User: The target is a c-type cytochrome from Pseudomonadota.

Target sequence: MRFALGAAVLIVVSGRLLASDADGQAALELGKDVFTSLAEPRCSVCHTLADAGAAGKVGPSLDEQQPTEDDVKLSIMEGGGVMPPYAGILTPEQIDAVAKYVSSVAGKTQ

Starting nanobody, numbered sequentially along the chain: QVQLQESGGGLVQAGGSLRLSCAASEHAFHIKTMGWFRQAPGKEREFVAAIILSDGSTYYADSVKGRFTISRDNAKRTQYLQMSSLKPEDTAVYYCAASLWYTSGDDENWYNYWGQGTQVTVSS

Modelled complex:
Amino acid sequence: MRFALGAAVLIVVSGRLLASDADGQAALELGKDVFTSLAEPRCSVCHTLADAGAAGKVGPSLDEQQPTEDDVKLSIMEGGGVMPPYAGILTPEQIDAVAKYVSSVAGKTQ
Amino acid sequence: QVQLQESGGGLVQAGGSLRLSCAASEHAFHIKTMGWFRQAPGKEREFVAAIILSDGSTYYADSVKGRFTISRDNAKRTQYLQMSSLKPEDTAVYYCAASLWYTSGDDENWYNYWGQGTQVTVSS
């Protein structure tokens, strides 16, 4: 009667779609993927963002700055300093997703 | 797109004063920090001064403290660098810069927009 695999309970539902909220969750997961992996160079190597496990120090700490979605989007599109502009490199959907992700998690305790 | 335009550069004698201006165009309401950098020929670009627009906090490189004052006219979206007691070592191209980030100003990697530069020449 005891299933030591009750821990599987927490994992099985991680990617499961459950309604229109699943679309919002998928967009945030895309934004995190852009931040950690899909952008080239990766955002995580230059920026601190605790939710993403990122501790980069070349650019500003996003947890300290707590930028708005529009601030993030503008910065990604136009670049600045050693940050390249990503307009034309990332898709508009990817830019929107990472801007939404960063603005929603920056400065949040976990 | 934010565009920055410097003015007020020129030739001045040592001990003199000069006021630089930097006007920002569209999108200026997103800017959090304004700064000045300078570059002498053959030297790396160096930080001069910064002002955080939300609270007016100012920061200066040690080499200019007490001689230079950064200020801001928010209504005109214009910042100023008042330079006094100028030395030949202050001879450089001066760049206005703007950041979408809050910063104490000394790391140029944080600045998103840069002006074309204005020449300041201090003769002995």

All structures and binding effects discussed here are computed, and none has been measured.

What does Y102Q+N112S do to the starting nanobody?

Reply: It is expected to hurt badly. In the nanobody's CDR3, Y102 rests against the target's Q65 and hydrogen-bonds to it through its own backbone, while N112 bonds to the backbone of target G79. Both replacements are smaller, but the mutant cannot be placed reliably on the target, so the damage can't be traced to either. The starting design remains the baseline.

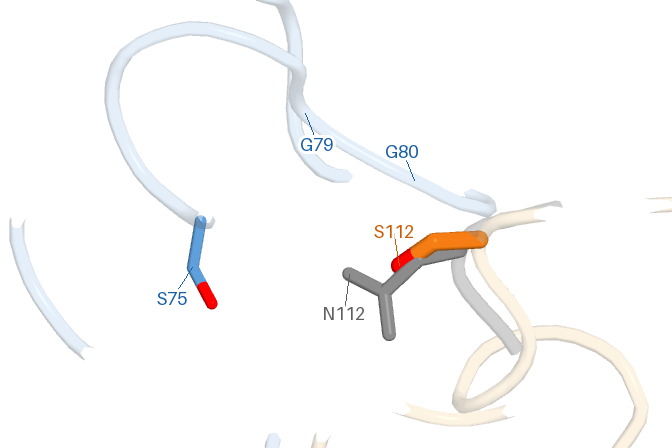
N112S near target S75, G79 and G80, with the old side chain in gray, the new one in orange and target residues in blue. Throughout, dashed lines are the polar contacts of just the one model drawn; the text goes by what most predictions agree on, which may be fewer bonds.

User: What about N112G alone?

Reply: No real change is expected, so the baseline stays. Glycine gives up the bond to target G79 and only grazes G80 and G81. The nanobody's Y111 also loses its backbone bond to target G81. Neither bond appears essential.

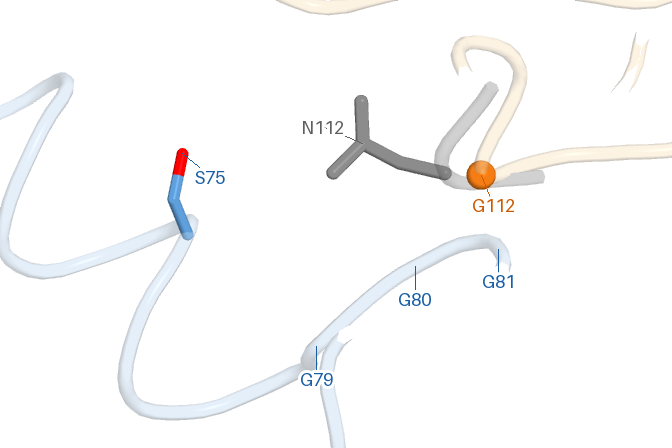
N112G with target S75, G79, G80 and G81.

User: How does H27Y+K32R+Y102R+E108T fare?

Reply: This mutant is expected to hurt. In CDR1, H27 brushes target L74 and K32 forms a salt bridge with D71. In CDR3, Y102 meets target Q65 and E108 lightly touches G81. Arginine preserves the charge at 32 with a different reach and shape, but without a dependable model of the complex, no one substitution can be blamed.

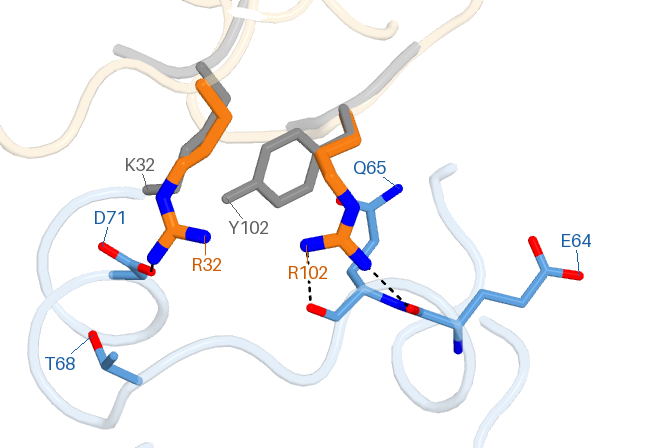
Y102R and K32R with target E64, Q65, T68 and D71.

User: And L100W+N109S+W110T+Y111W, all in CDR3?

Reply: Expect it to hurt a great deal. In the baseline, L100 lies against the target's helical L74 and S75, N109 against V82, and W110 over G59 and P60, while Y111 bonds to G81. The mutant's placement is uncertain. Added bulk beside the helix and the loss of a broad ring at 110 are both plausible causes.

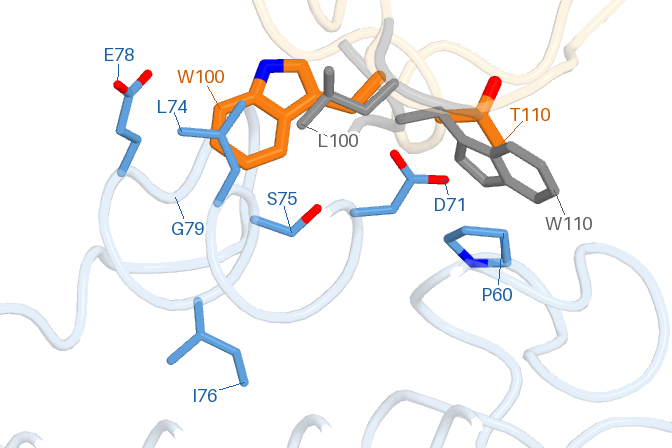
L100W and W110T with target P60, D71, L74, S75, E78 and G79.

User: What happens with H30R+N109S?

Reply: The pair is expected to hurt severely. H30, in CDR1, hydrogen-bonds to target D71 and leans on L74, and N109 contacts target V82. Arginine might seem a natural partner for aspartate, but it may fit less well than a compact ring. No trustworthy binding mode emerges, and the serine could also be responsible.

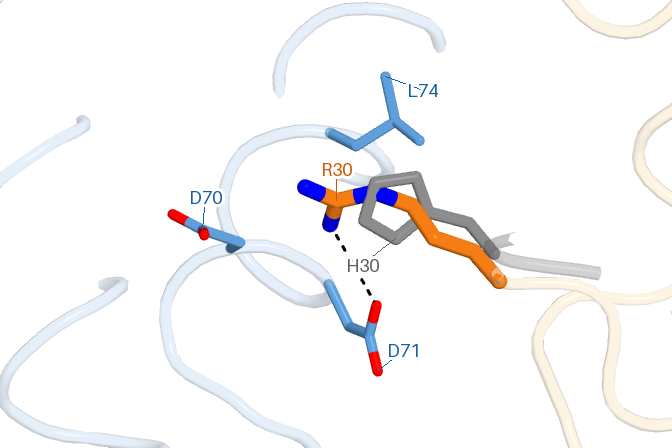
H30R with target D70, D71 and L74.

User: What is the outlook for W101Q+Y102Q+N109Y+W110Y?

Reply: It is expected to hurt heavily. W101 spreads across the target's P60, L62, Q65 and P67, and W110 covers G59 and P60. Glutamine and tyrosine offer less nonpolar surface than tryptophan, which may be why the mutant finds no clear position. The contacts of Y102 with target Q65 and N109 with V82 are disturbed too, so the cause stays open.

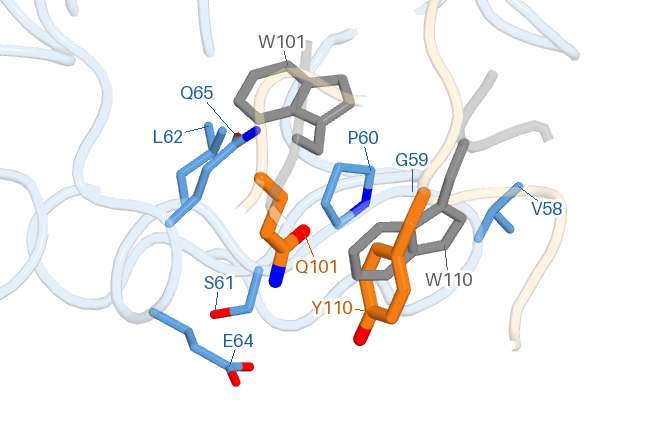
W101Q and W110Y with target V58, G59, P60, L62, E64 and Q65.

User: What does K32Y do by itself?

Reply: This substitution is expected to hurt sharply. Tyrosine is neutral and cannot replace the lysine's salt bridge with target D71, and the modelled complex becomes unreliable. That suggests the charge pair is an anchor, although the ring's bulk may add to the problem.

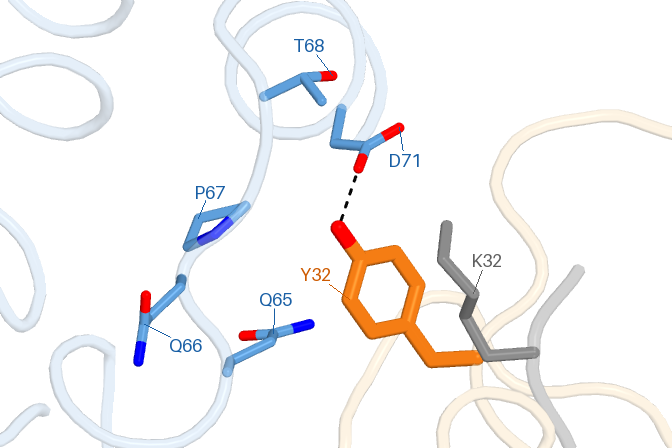
K32Y with target Q65, Q66, P67, T68 and D71.

User: How about W110L+N112A?

Reply: The mutant is expected to hurt. It removes the ring over target G59 and P60 along with the bond to G79, leaving the binding mode unresolved. Since glycine is tolerated at 112, W110L is the likelier cause: leucine is hydrophobic but lacks a flat face to lay against glycine and proline.

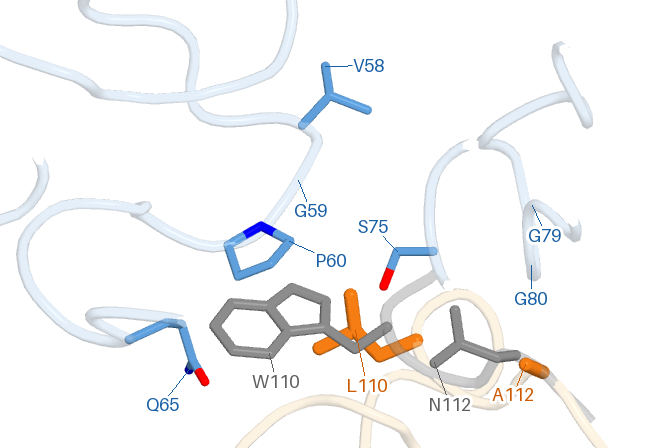
W110L and N112A with target V58, G59, P60, Q65, S75, G79 and G80.

User: And Y111K?

Reply: It is expected to hurt a lot, and the contacts don't explain why. Y111 bonds to target G81 backbone to backbone, which lysine could also do, and N112G loses that bond at no evident cost. This mutant has no dependable placement, perhaps because the tyrosine ring helps hold CDR3 in shape.

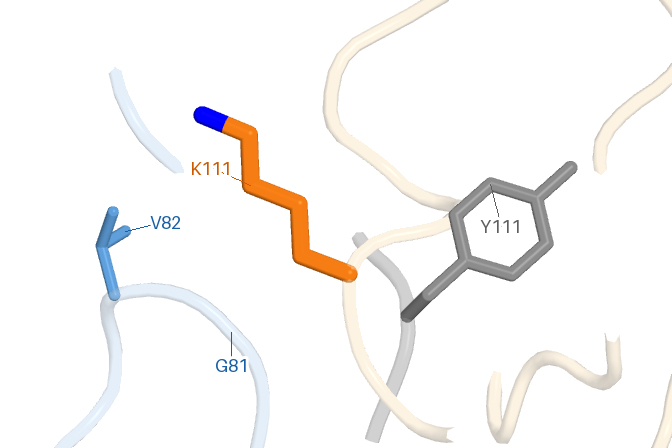
Y111K with target G81 and V82.

User: What comes of H30R+L53W+L100R+N109S?

Reply: This combination is expected to hurt. It alters H30 at target D71 and L74, L100 at L74 and S75, and N109 at V82, while L53 in CDR2 has no lasting target contact. The new arrangement is too uncertain to read. Because it includes the unfavorable H30R+N109S pair, it says little about the other substitutions.

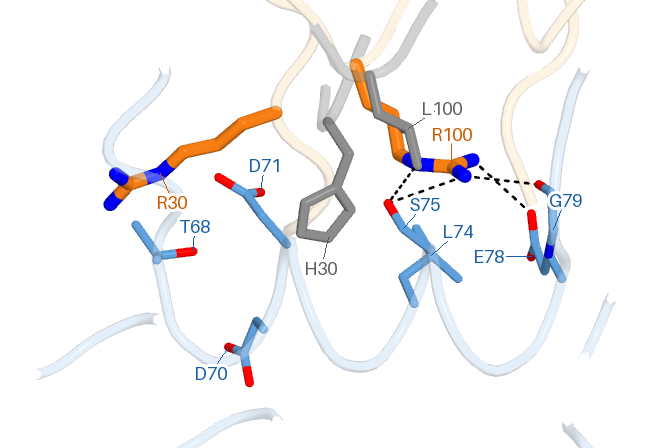
L100R and H30R with target T68, D70, D71, L74, S75, E78 and G79.

User: What about L100R+Y102R?

Reply: The pair is expected to help, and it becomes the baseline. R100 keeps leucine's contact with target L74 and S75, and adds a salt bridge to E78 and hydrogen bonds to S75 and the backbone of G79. Arginine seems well suited here, with a stem to lie along the helix and a charged tip for the oxygens at its end. R102 retains tyrosine's interactions with target Q65 and adds bonds to the backbone of E64 and Q65.

Elsewhere, N109 loosens from target V82, Y113 loosens from E78, and Y111 loses its bond to G81. The new interactions apparently outweigh this, though the credit can't be divided between the arginines. Both also occur in earlier unfavorable mutants, where other substitutions may have masked them.

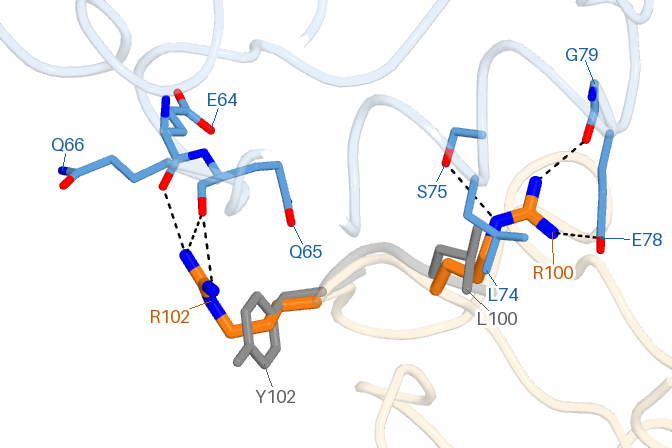
L100R and Y102R with target E64, Q65, Q66, L74, S75, E78 and G79.

User: On that baseline, what does H30Q+W101V+R102I+N112L do?

Reply: It is expected to hurt greatly. Valine is much smaller than the tryptophan covering target P60, L62 and Q65, and isoleucine has no side-chain donors for the backbone of E64 and Q65. H30's contact with target L74 and N112's faint ones with G79 and G80 are also at stake. The mutant can't be positioned with confidence, so these effects remain entangled.

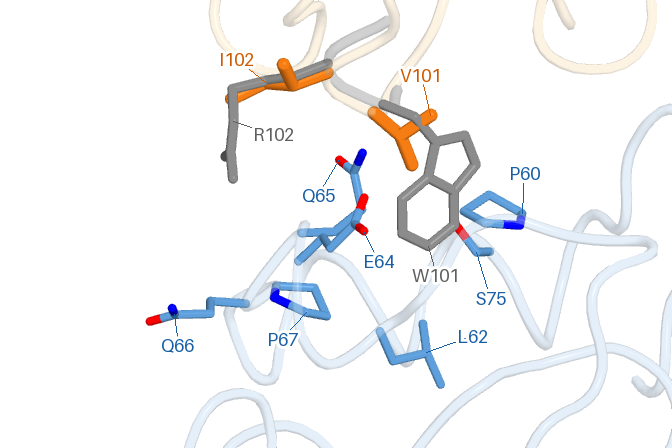
W101V and R102I, laid onto the earlier design's pose, with target P60, L62, E64, Q65, Q66, P67 and S75.

User: And W101R alone?

Reply: That is expected to hurt badly too. W101 sits against target P60, L62 and Q65, and with arginine there, no convincing complex forms in the prediction. Unlike its neighbors, position 101 faces a largely nonpolar patch, which probably needs a broad ring more than a charge.

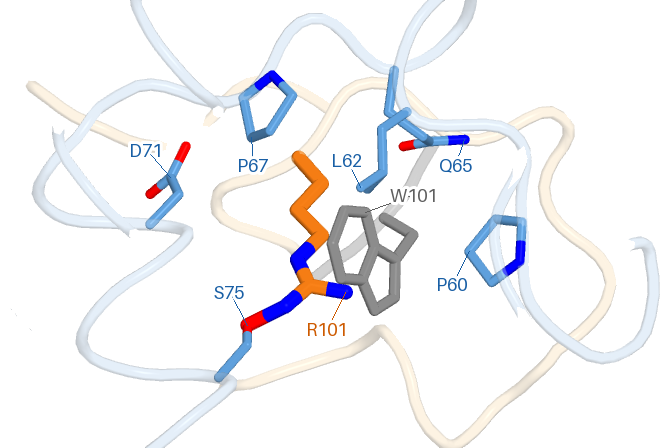
W101R with target P60, L62, Q65, P67, D71 and S75.

User: What does F29E do?

Reply: It is expected to help and is carried into the baseline. Neither phenylalanine nor glutamate at this CDR1 position makes steady contact with the target, so contacts don't account for the gain. An indirect effect on the loop carrying H30 and K32 is possible.

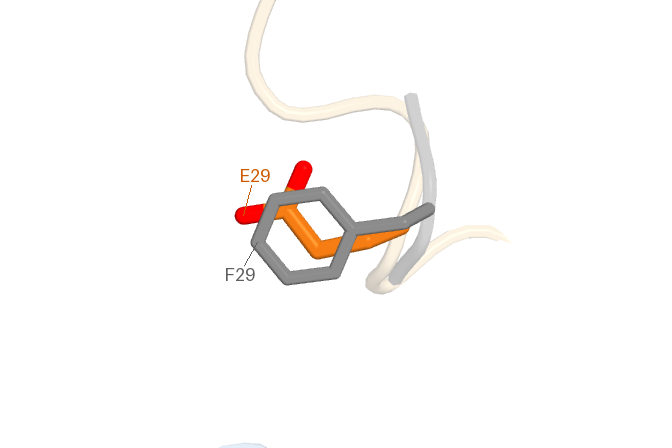
F29E, with no target residue close enough to be drawn.

User: How does A28S+S57R+T103L+N109G do?

Reply: This mutant is expected to help, and the baseline takes on all four substitutions. Positions 28 in CDR1 and 57 in CDR2 stay clear of the target. L103 just reaches target P60, where threonine made no steady contact. N109 only skimmed target G81, whereas G109 forms a backbone-to-backbone hydrogen bond with V82.

Both W101 and W110 now meet target H47, and W110 bonds to the backbone of V58. Glycine's flexibility may let CDR3 settle closer, but no mutant tests that substitution alone.

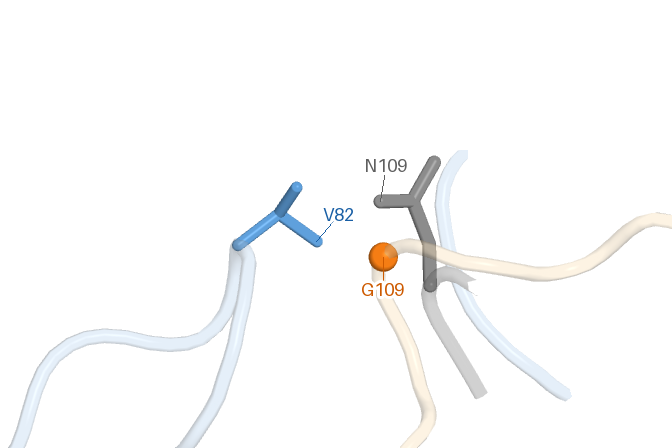
N109G with target V82.

User: What about R100E+W101Y+L103Y+N112T?

Reply: It is expected to hurt severely. Glutamate at 100 would face the like charge of target E78 and couldn't reproduce arginine's bonds to S75 and G79. Tyrosine at 101 offers a smaller ring to target H47, P60, L62 and Q65, while L103 and N112 have only marginal contacts to lose. These are inferences from the baseline, since the mutant's own placement is unreliable.

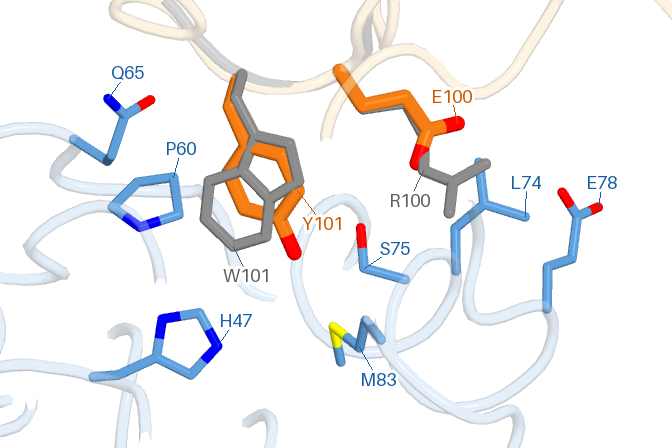
W101Y and R100E, laid onto the earlier design's pose, with target H47, P60, Q65, L74, S75, E78 and M83.

User: And H30R+Y113V?

Reply: Together they are expected to hurt a great deal. H30 touches target D70 and L74 and hydrogen-bonds to D71, but R30 keeps only the L74 contact. Valine loses Y113's light touch on target E78, and R100 loses its bond to S75. Every mutant containing H30R fares poorly, which points toward histidine, although that substitution never appears alone.

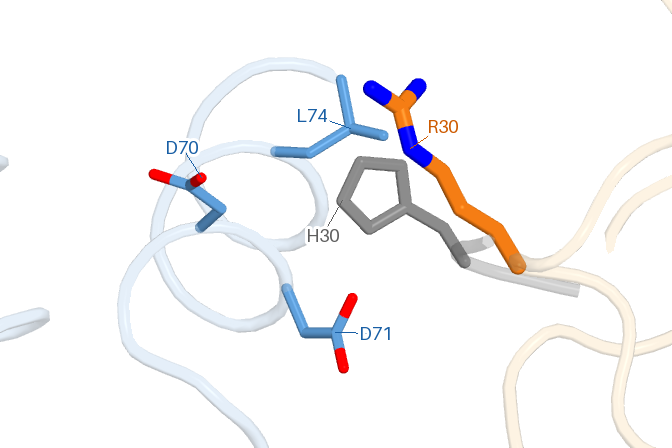
H30R with target D70, D71 and L74.

User: What does L103P do?

Reply: Proline is expected to hurt, so the baseline keeps leucine. The slight contact with target P60 disappears, and the effect spreads: both tryptophans lose target H47, and G109 loses its bond to V82, although W101 picks up P67. Proline's constrained backbone probably reshapes CDR3.

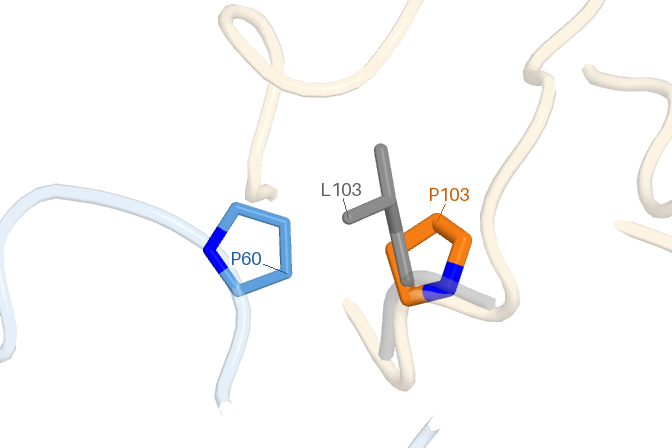
L103P with target P60.

User: Which design is best overall?

Reply: The one carrying A28S+F29E+S57R+L100R+Y102R+T103L+N109G. It is predicted to bind far better than the starting nanobody, with moderate confidence in the modelled interface.

Its sequence is: QVQLQESGGGLVQAGGSLRLSCAASEHSEHIKTMGWFRQAPGKEREFVAAIILSDGRTYYADSVKGRFTISRDNAKRTQYLQMSSLKPEDTAVYYCAASRWRLSGDDEGWYNYWGQGTQVTVSS

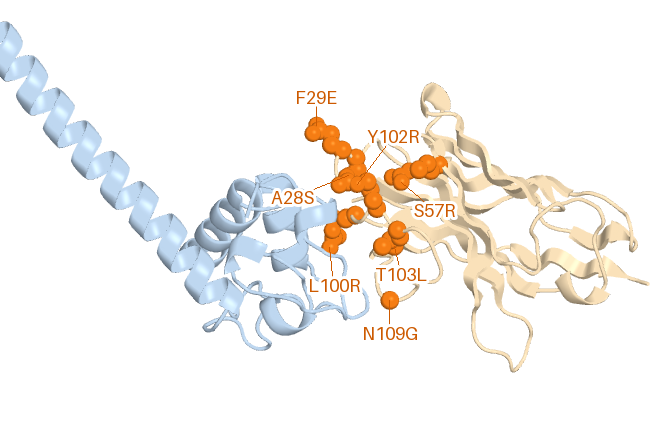
The final complex, with the target in pale blue, the nanobody in pale orange and side chains that differ from the start as orange spheres.

User: What does this target want from a binder?

Reply: The predictions favor polar partners along its acidic helix and broad aromatic rings against the neighboring loops. On the helix, the nanobody's K32 pairs with target D71, H30 bonds to D71 while touching D70 and L74, and R100 runs past L74 to engage S75, E78 and G79. R102 adds packing and hydrogen bonds at target Q65.

Tryptophan is favored at both 101 and 110. W101 covers target H47, P60, L62 and Q65, while W110 contacts H47, V58 through P60, V82 and M83. Glycine at 109 accompanies a backbone bond to target V82. The predictions also favor keeping Y111 and adopting E29, for reasons the contacts don't reveal, while N112 appears dispensable.

They argue against tyrosine at 32, arginine at 101, lysine at 111 and proline at 103. Less certainly, because the evidence comes from combined substitutions, they disfavor arginine at 30, an acid at 100 and smaller side chains in place of either tryptophan. Positive charge seems useful where it can reach an acid or a backbone oxygen, provided the nonpolar contacts and the shape of CDR3 are preserved.